Scientist: The binder covers a mostly helical patch of a pyrimidine 5'-nucleotidase from Alphaproteobacteria, where leucines lie among charged and polar side chains.

The target sequence is: MSVFMSQSNKPSPNKSTISNLFNAETWIFDLDNTLYSVKTNLFSQIDWKMTQFVSEHLKLELEEARLLQKQYFKQFGTTMRGMMKLHNVNPKVFLNYVHDIDLTPILRQPQLNTALESLPGRKVIFTNASKPHARRIICRLGIEAHFQAIFDIVDSEYLPKPAPQTYKKLCHDLIIDPTRAVMVDDMVGNLEPAYNMGMKTVLIDTGIEWSPNNNSATHINYSVKNLARWLSKLTPENIKKRT

The starting design, a 72-residue minibinder, is: MSSLEEQLEDHEELLAILIKLFLKAFKELIKAINSGASGKSYEKYKAKFQRIFPILIEELDQYIRLLEQISS

This is the structural model for those sequences.
Amino acid sequence: MSVFMSQSNKPSPNKSTISNLFNAETWIFDLDNTLYSVKTNLFSQIDWKMTQFVSEHLKLELEEARLLQKQYFKQFGTTMRGMMKLHNVNPKVFLNYVHDIDLTPILRQPQLNTALESLPGRKVIFTNASKPHARRIICRLGIEAHFQAIFDIVDSEYLPKPAPQTYKKLCHDLIIDPTRAVMVDDMVGNLEPAYNMGMKTVLIDTGIEWSPNNNSATHINYSVKNLARWLSKLTPENIKKRT
Amino acid sequence: MSSLEEQLEDHEELLAILIKLFLKAFKELIKAINSGASGKSYEKYKAKFQRIFPILIEELDQYIRLLEQISS
């Protein structure tokens, strides 16, 4: 797998640039489709659970519930936020219901564990999911011990990425200097507020063909397909071998 | 301006969905009443109507407030 570095004046990575990235004070990782592969297809289970919740709560046929689910996602950023604002849904009840899914596709990731162990600085998770859901996944991946904090949708007061306010809250609550931080996410739009605050941004390229226009986004510093392999190449020993 | 236009569009799209759901629920409730106003069908469509109608009214009010903000 190759690491893609897209800068207007310096498309190729160099030893100094990569070394500076290795020494970031804080690494901020998205959870879903970032710390584990999109191939696990966990989101389709969650997506179906959301349709079921809306259908049962509002006494709607599944097709009708799906229309509202998608409209609320578009209009409020998440289906949950629409259900909270318009239907007085308790968000903890919603989160417990939709995250009650089959996690057996999540397998241990020893290469990622080793890469995270070798990566200095503080590591945190920034997720639109719940903290219990995140903990179950990183436990199954075998990487839980590396993360000092999980900043979840409850911590963000139910305002999801990419709302800039939640990035400010993340940095305030966890005492993160954004100019000394790196954010890793699989969604192009989620990296823009981080970039605007001065973070270095890493896109996980999931290979989804219908993905929005992200092939020339200026707010993406690095685009990678294999997070574990890319992180392992950042160590000083591996940086020396590259030159 | 484009953010305000997007907000108006989102509200209009949500209102269109809610109006469709309201009319369907209303029609089914009337059918159930004409069949005796009791039983599972009546209770199902009564509950659906009662959940959708207040939301439609609230969204219409919010849409009107947004239009007033733009014209002031």

How do they fit together?

Colleague: Every structure and outcome here is computed, so each statement about binding is a prediction and not a measurement. On the binder's first helix, L14, I17 and L21 lie along a stretch of the target that includes L60, L68, Q71 and Y72. Binder D10 and E13 form salt bridges with target K74. The second helix reaches target L58, L86 and H87, while binder K24, K44 and K48 pair with the target's acidic E61 and E64.

Scientist: Each variant is compared with its parent, the best design so far, and all mutations are in the binder. What does S2K do?

Colleague: Predicted affinity increases. The serine, in the binder's opening loop, has no steady contact, whereas lysine hydrogen-bonds to the backbone of target K74. Its greater reach probably explains the gain. S2K is carried forward.

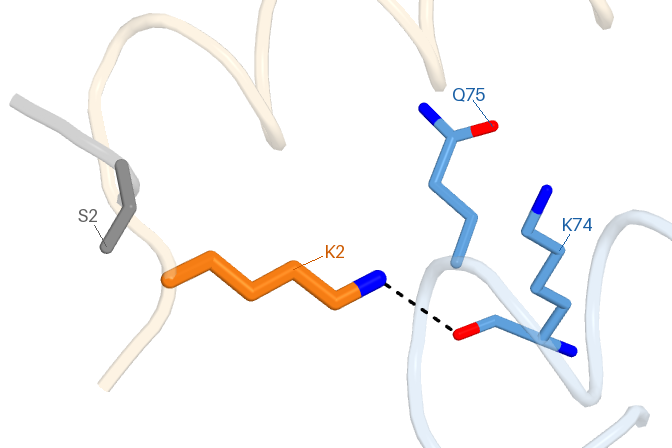
S2K near target K74 and Q75, with the old binder laid onto the new pose, the old side chain gray, the new one orange and target residues blue. Dashes in these pictures mark polar contacts in a single prediction; only those that persist from model to model count as bonds in the text.

Scientist: What about K2S/E13R/L21W?

Colleague: That variant ranks far worse, and the pose shifts. Serine gives up the backbone hydrogen bond. On the first helix, R13 rests against target Q75 in place of the salt bridge to K74, and bulky W21 adds target L67 to the leucine's contacts. Binder D10 and L14 both lose target Q71. Charge reversal and crowding are plausible causes, but the mutations cannot be separated.

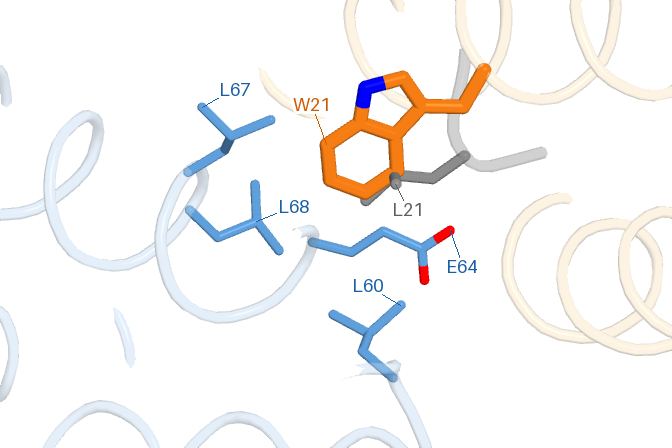
L21W with target L60, E64, L67 and L68.

Scientist: And L21H on its own?

Colleague: It is predicted to impair binding severely. Leucine sits against target L60, E64 and L68, but with histidine the binder cannot be placed reliably, so there are no new contacts to interpret. A polar ring presumably suits those leucines poorly.

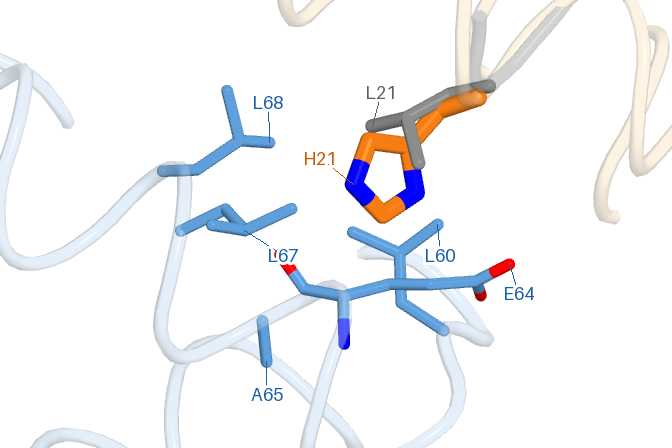
L21H laid onto the parent's pose, beside target L60, E64, A65, L67 and L68.

Scientist: How does K44N fare?

Colleague: Predicted affinity hardly moves. The lysine, on the second helix, forms a salt bridge with target E61, and asparagine makes no lasting contact. That ion pair seems dispensable, perhaps because water competes well for surface charges.

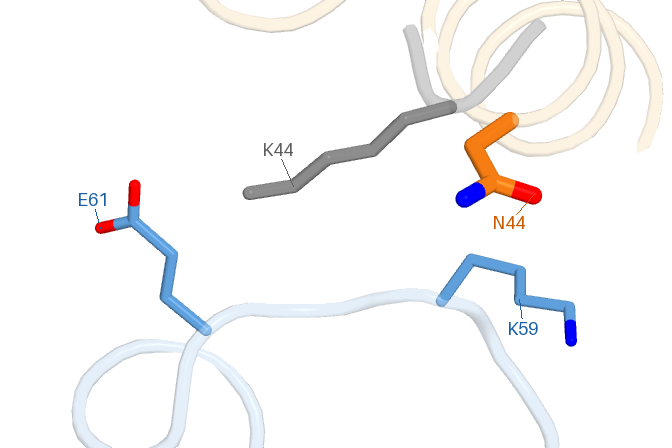
K44N with target K59 and E61.

Scientist: What happens with K24I?

Colleague: It ranks about level with the parent. Lysine lies against target E64 and pairs with its charge, while isoleucine only grazes it. Binder R51 gains contact with target K59. Either that compensates, or this first-helix salt bridge contributes little.

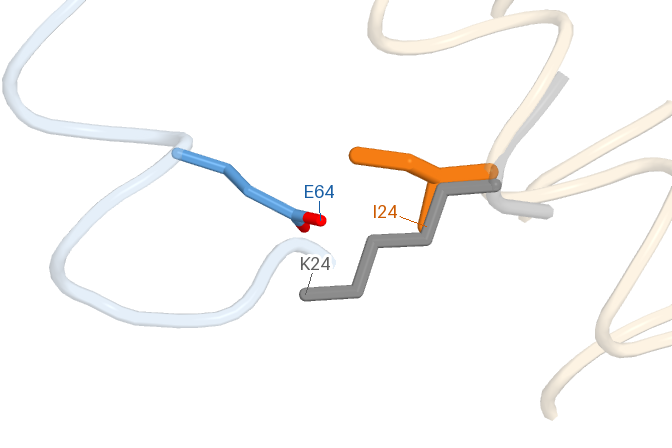
K24I beside target E64.

Scientist: What is the outcome for Q62R?

Colleague: It is expected to enhance affinity. Glutamine, late in the second helix, has no consistent partner, but arginine lies against target L86. Arginine has a hydrocarbon stem that can cover a leucine while its charged tip stays in water, which may be the benefit. The parent now carries S2K/Q62R.

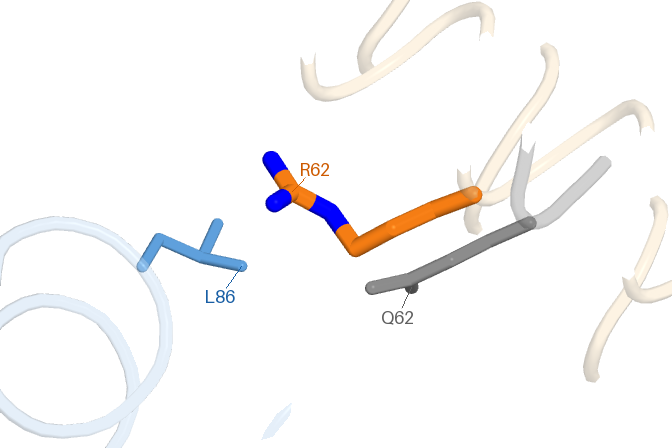
Q62R beside target L86.

Scientist: What does K2Q/K24R/R62M give?

Colleague: A large decrease in predicted affinity. In this parent, binder K2 hydrogen-bonds to the backbone of target K74 and Q75, and glutamine does neither. M62 loses target L86. R24 keeps the salt bridge to target E64 and adds E63, but that evidently cannot offset the rest. Both earlier gains are removed together, so neither loss can be singled out.

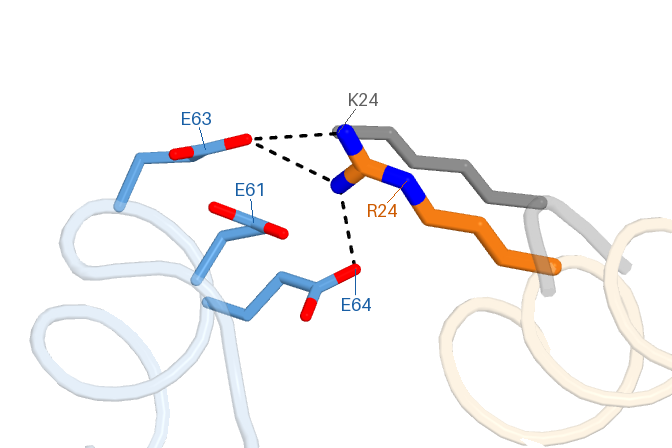
K24R with target E61, E63 and E64.

Scientist: How about L21M?

Colleague: Predicted binding is essentially unchanged. In the current parent the leucine touches target E64 and L68, whereas methionine touches L60 and E64. Binder I17 loses target L68, and the nearby salt bridges rearrange. A flexible, nonpolar side chain of similar size appears acceptable here, though it brings no advantage.

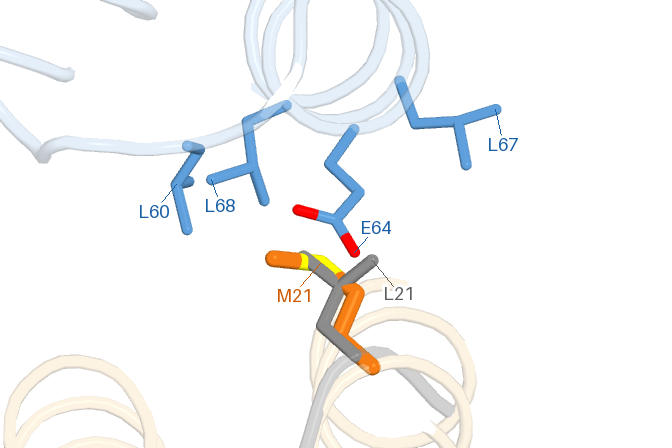
L21M among target L60, E64, L67 and L68.

Scientist: Where does E13D/L21R/I52M rank?

Colleague: Far below the parent. D13 preserves the salt bridge with target K74. R21 pairs with target E63 and E64 and touches L67, but leaves L68, as does binder I17. On the second helix, M52 contacts target E64 where isoleucine touches L60. Trading hydrophobic packing for ion pairs may be the cost, although this variant cannot assign it to one mutation.

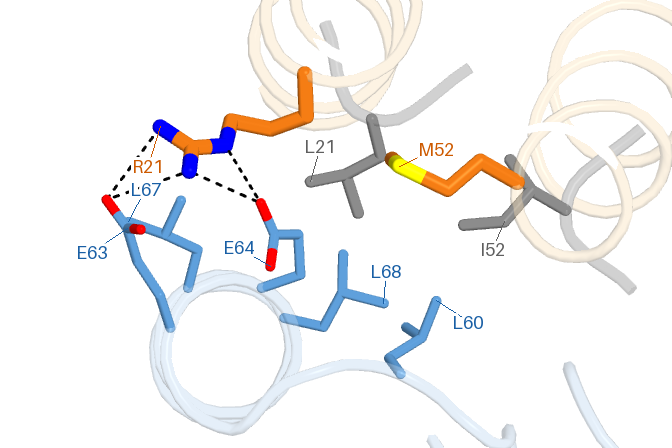
L21R and I52M with target L60, E63, E64, L67 and L68.

Scientist: What does R62F do?

Colleague: Predicted affinity decreases sharply. Phenylalanine does not keep arginine's contact with target L86. Elsewhere, binder H11 gains a hydrogen bond to target Q75, K2 loses its bond to that residue's backbone, and K44 parts from target E61. Since methionine also misses L86, being hydrophobic seems insufficient at position 62. Arginine's length or charge may matter.

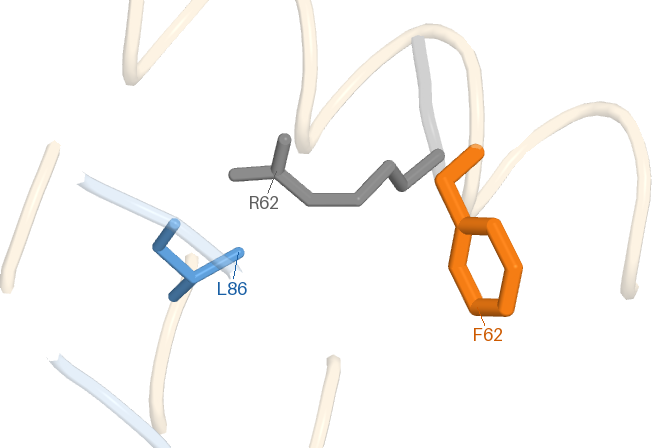
R62F beside target L86.

Scientist: And E13Y?

Colleague: It is expected to reduce affinity. Glutamate's salt bridge to target K74 gives way to a tyrosine that only brushes Q71 and K74. Binder K44 also loses target E61, but K44N suggests that matters little. The missing negative charge opposite K74 is the likelier explanation.

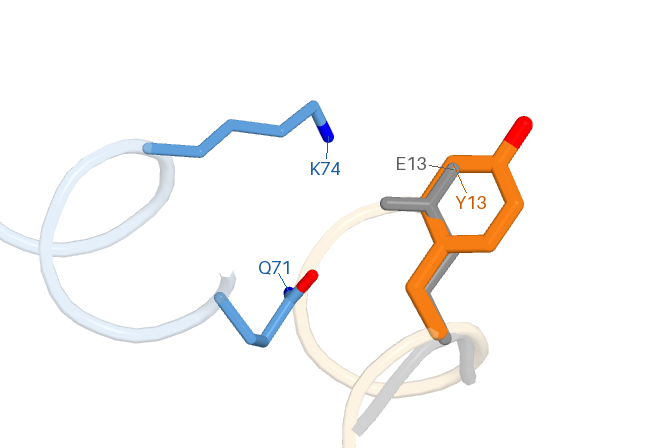
E13Y with target Q71 and K74.

Scientist: What comes of H11F/L21A/R51V?

Colleague: It is predicted to impair binding greatly. On the first helix, F11 skims target Q75 just as histidine does. On the second, V51 retains arginine's contacts with target L58 and K59. The clearest local loss is at A21, which gives up target L68 and scarcely reaches L60 and E64. Binder L18 picks up L68, and E59 meets target L86. I suspect alanine leaves a gap, but it is not tested alone.

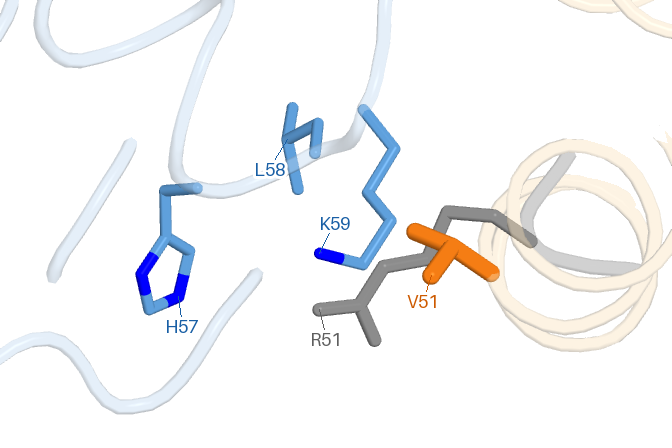
R51V with target H57, L58 and K59.

Scientist: How does E13Y/R51D/I55A compare?

Colleague: It ranks much worse, with the binder in a shifted pose. Y13 loses the pairing with target K74 and only grazes L67. D51 leaves target L58 and K59 for Q75, F76 and a salt bridge with K85. A55, on the second helix, gives up isoleucine's contact with target H87 and sits loosely near Q71 and Q75. The new contacts probably reflect displacement more than a good fit. E13Y is unfavorable alone, and the other mutations' shares are unknown.

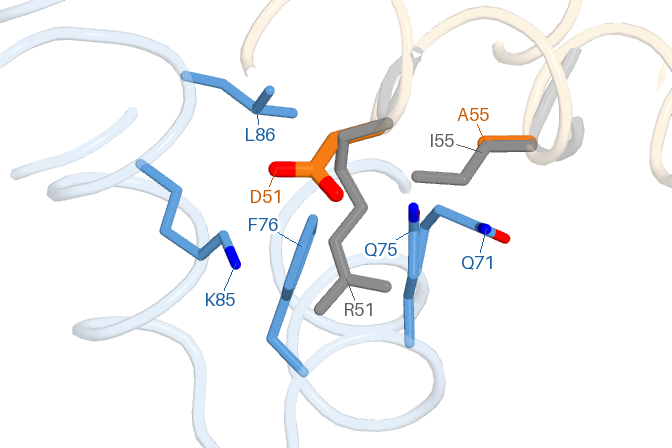
R51D and I55A with target Q71, Q75, F76, K85 and L86, the old binder laid onto the new pose.

Scientist: What about K2F/L18M/R51S?

Colleague: There is little net change in predicted affinity. F2 loses lysine's backbone hydrogen bonds and only skims target Q75. M18, on the first helix, settles against target L68, which leucine hardly reaches. S51 stays against target K59 and hydrogen-bonds to the backbone of L58. Binder I55 gains L58, while I52 loses target L60. Gains and losses may cancel, and the parent stays.

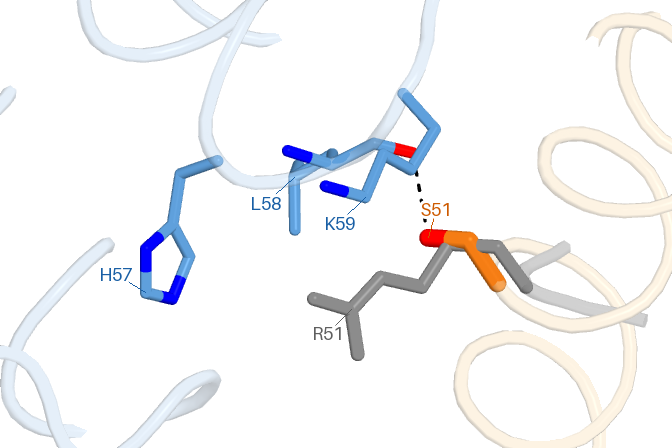
R51S with target H57, L58 and K59.

Scientist: What is the effect of I17M?

Colleague: Predicted affinity decreases steeply. Both side chains lie against target L67, L68 and Q71, and the only contact lost is the apparently dispensable bridge from binder K44 to target E61. The contacts therefore don't explain the result. Isoleucine's branched, less flexible shape may fit better, but that is conjecture.

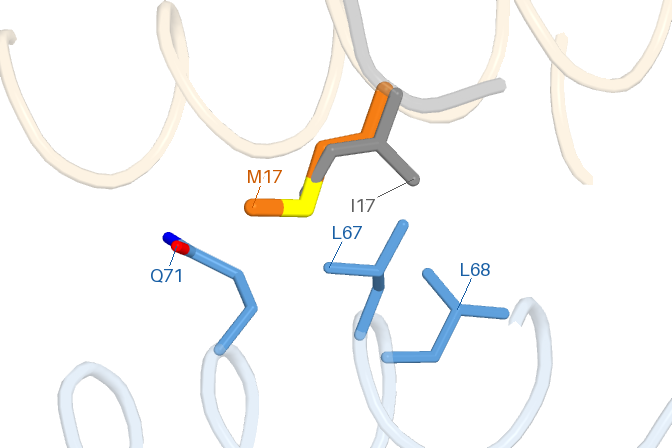
I17M against target L67, L68 and Q71.

Scientist: And E13D/K31N/I55M?

Colleague: This variant is predicted to improve binding. D13 keeps the salt bridge to target K74 with a shorter side chain, and M55 contacts target H87 as isoleucine does. Position 31, on the first helix, has no steady contact either way. Target E61 now pairs with binder K24 and K48 instead of K44, although binder E28 brings a like charge close, and R51 no longer lies against target L58. A subtly better fit is possible, but no single mutation can take the credit. All three join the parent.

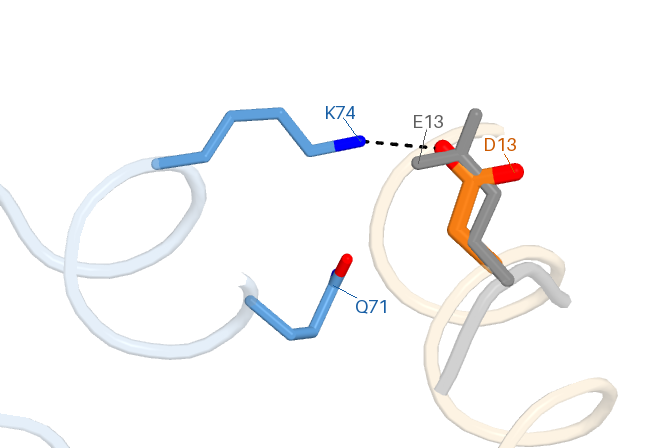
E13D with target Q71 and K74.

Scientist: How does I33A/G39K/I52V do?

Colleague: It ranks much like the parent. Position 33 in the first helix and position 39 in the connecting loop have no lasting target contact before or after. The smaller V52 only just reaches target L60, which isoleucine rests against, so that contact seems to tolerate some loosening.

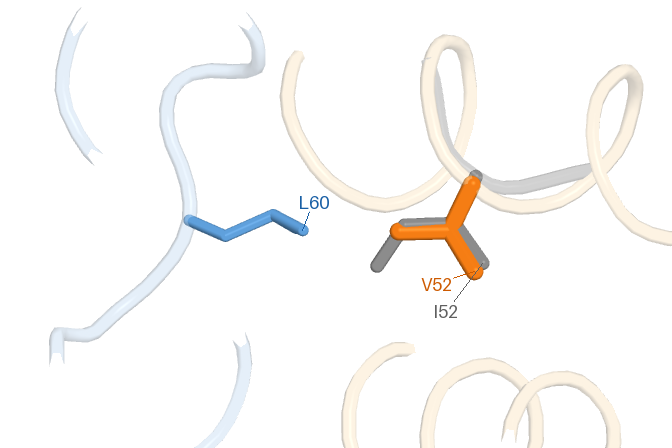
I52V beside target L60.

Scientist: What does E58D do?

Colleague: Predicted affinity stays about the same. Neither acid at this second-helix position engages the target steadily, so shortening the side chain plausibly leaves the interface alone. The mutation is not kept.

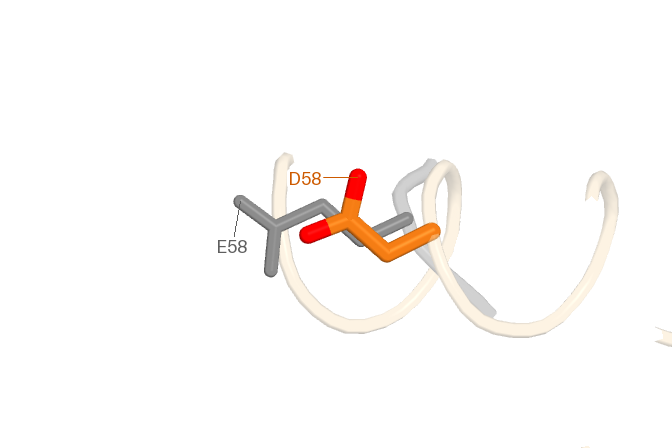
E58D, with no target residue close enough to be drawn.

Scientist: Which design is best overall?

Colleague: The one carrying S2K/E13D/K31N/I55M/Q62R. It ranks far better than the starting design, and its interface is predicted with confidence.

Its sequence is: MKSLEEQLEDHEDLLAILIKLFLKAFKELINAINSGASGKSYEKYKAKFQRIFPMLIEELDRYIRLLEQISS

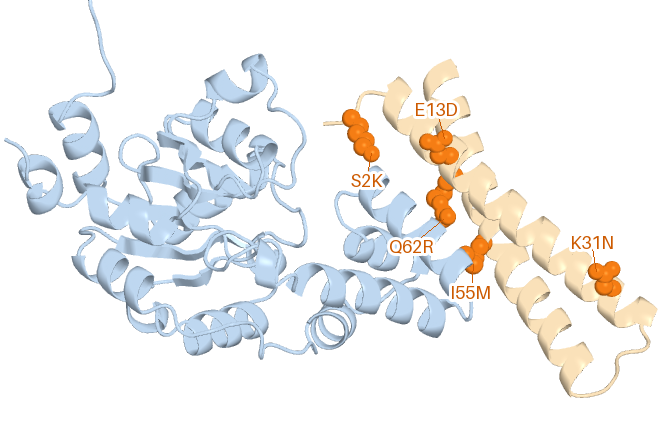
The final complex, with the target pale blue, the binder pale orange and side chains that differ from the start as orange spheres.

Scientist: So what does this target want from a binder?

Colleague: The predictions favor a hydrophobic stripe of binder L14, I17 and L21 along target L67, L68, Q71 and Y72. Position 17 prefers isoleucine to methionine. Position 21 accepts a medium-sized nonpolar residue, leucine or methionine. Histidine there is strongly disfavored, and tryptophan, arginine and alanine appear only in combinations that rank far worse.

Beside that stripe, the predictions favor an acid at binder position 13, facing target K74, over tyrosine. Binder D10 hydrogen-bonds to target Q71, though it is never varied. Long, basic side chains extend the interface: binder K2 reaches the backbone of target K74 and Q75, and R62 covers target L86, where phenylalanine is a poor substitute. Isoleucine or methionine at binder position 55 maintains contact with target H87.

Binder lysines complement target E61 and E64, but K24 and K44 can each be replaced at little predicted cost. The main thing to avoid is giving up the central hydrophobic fit or the pairing with target K74, even when a mutation offers new contacts elsewhere.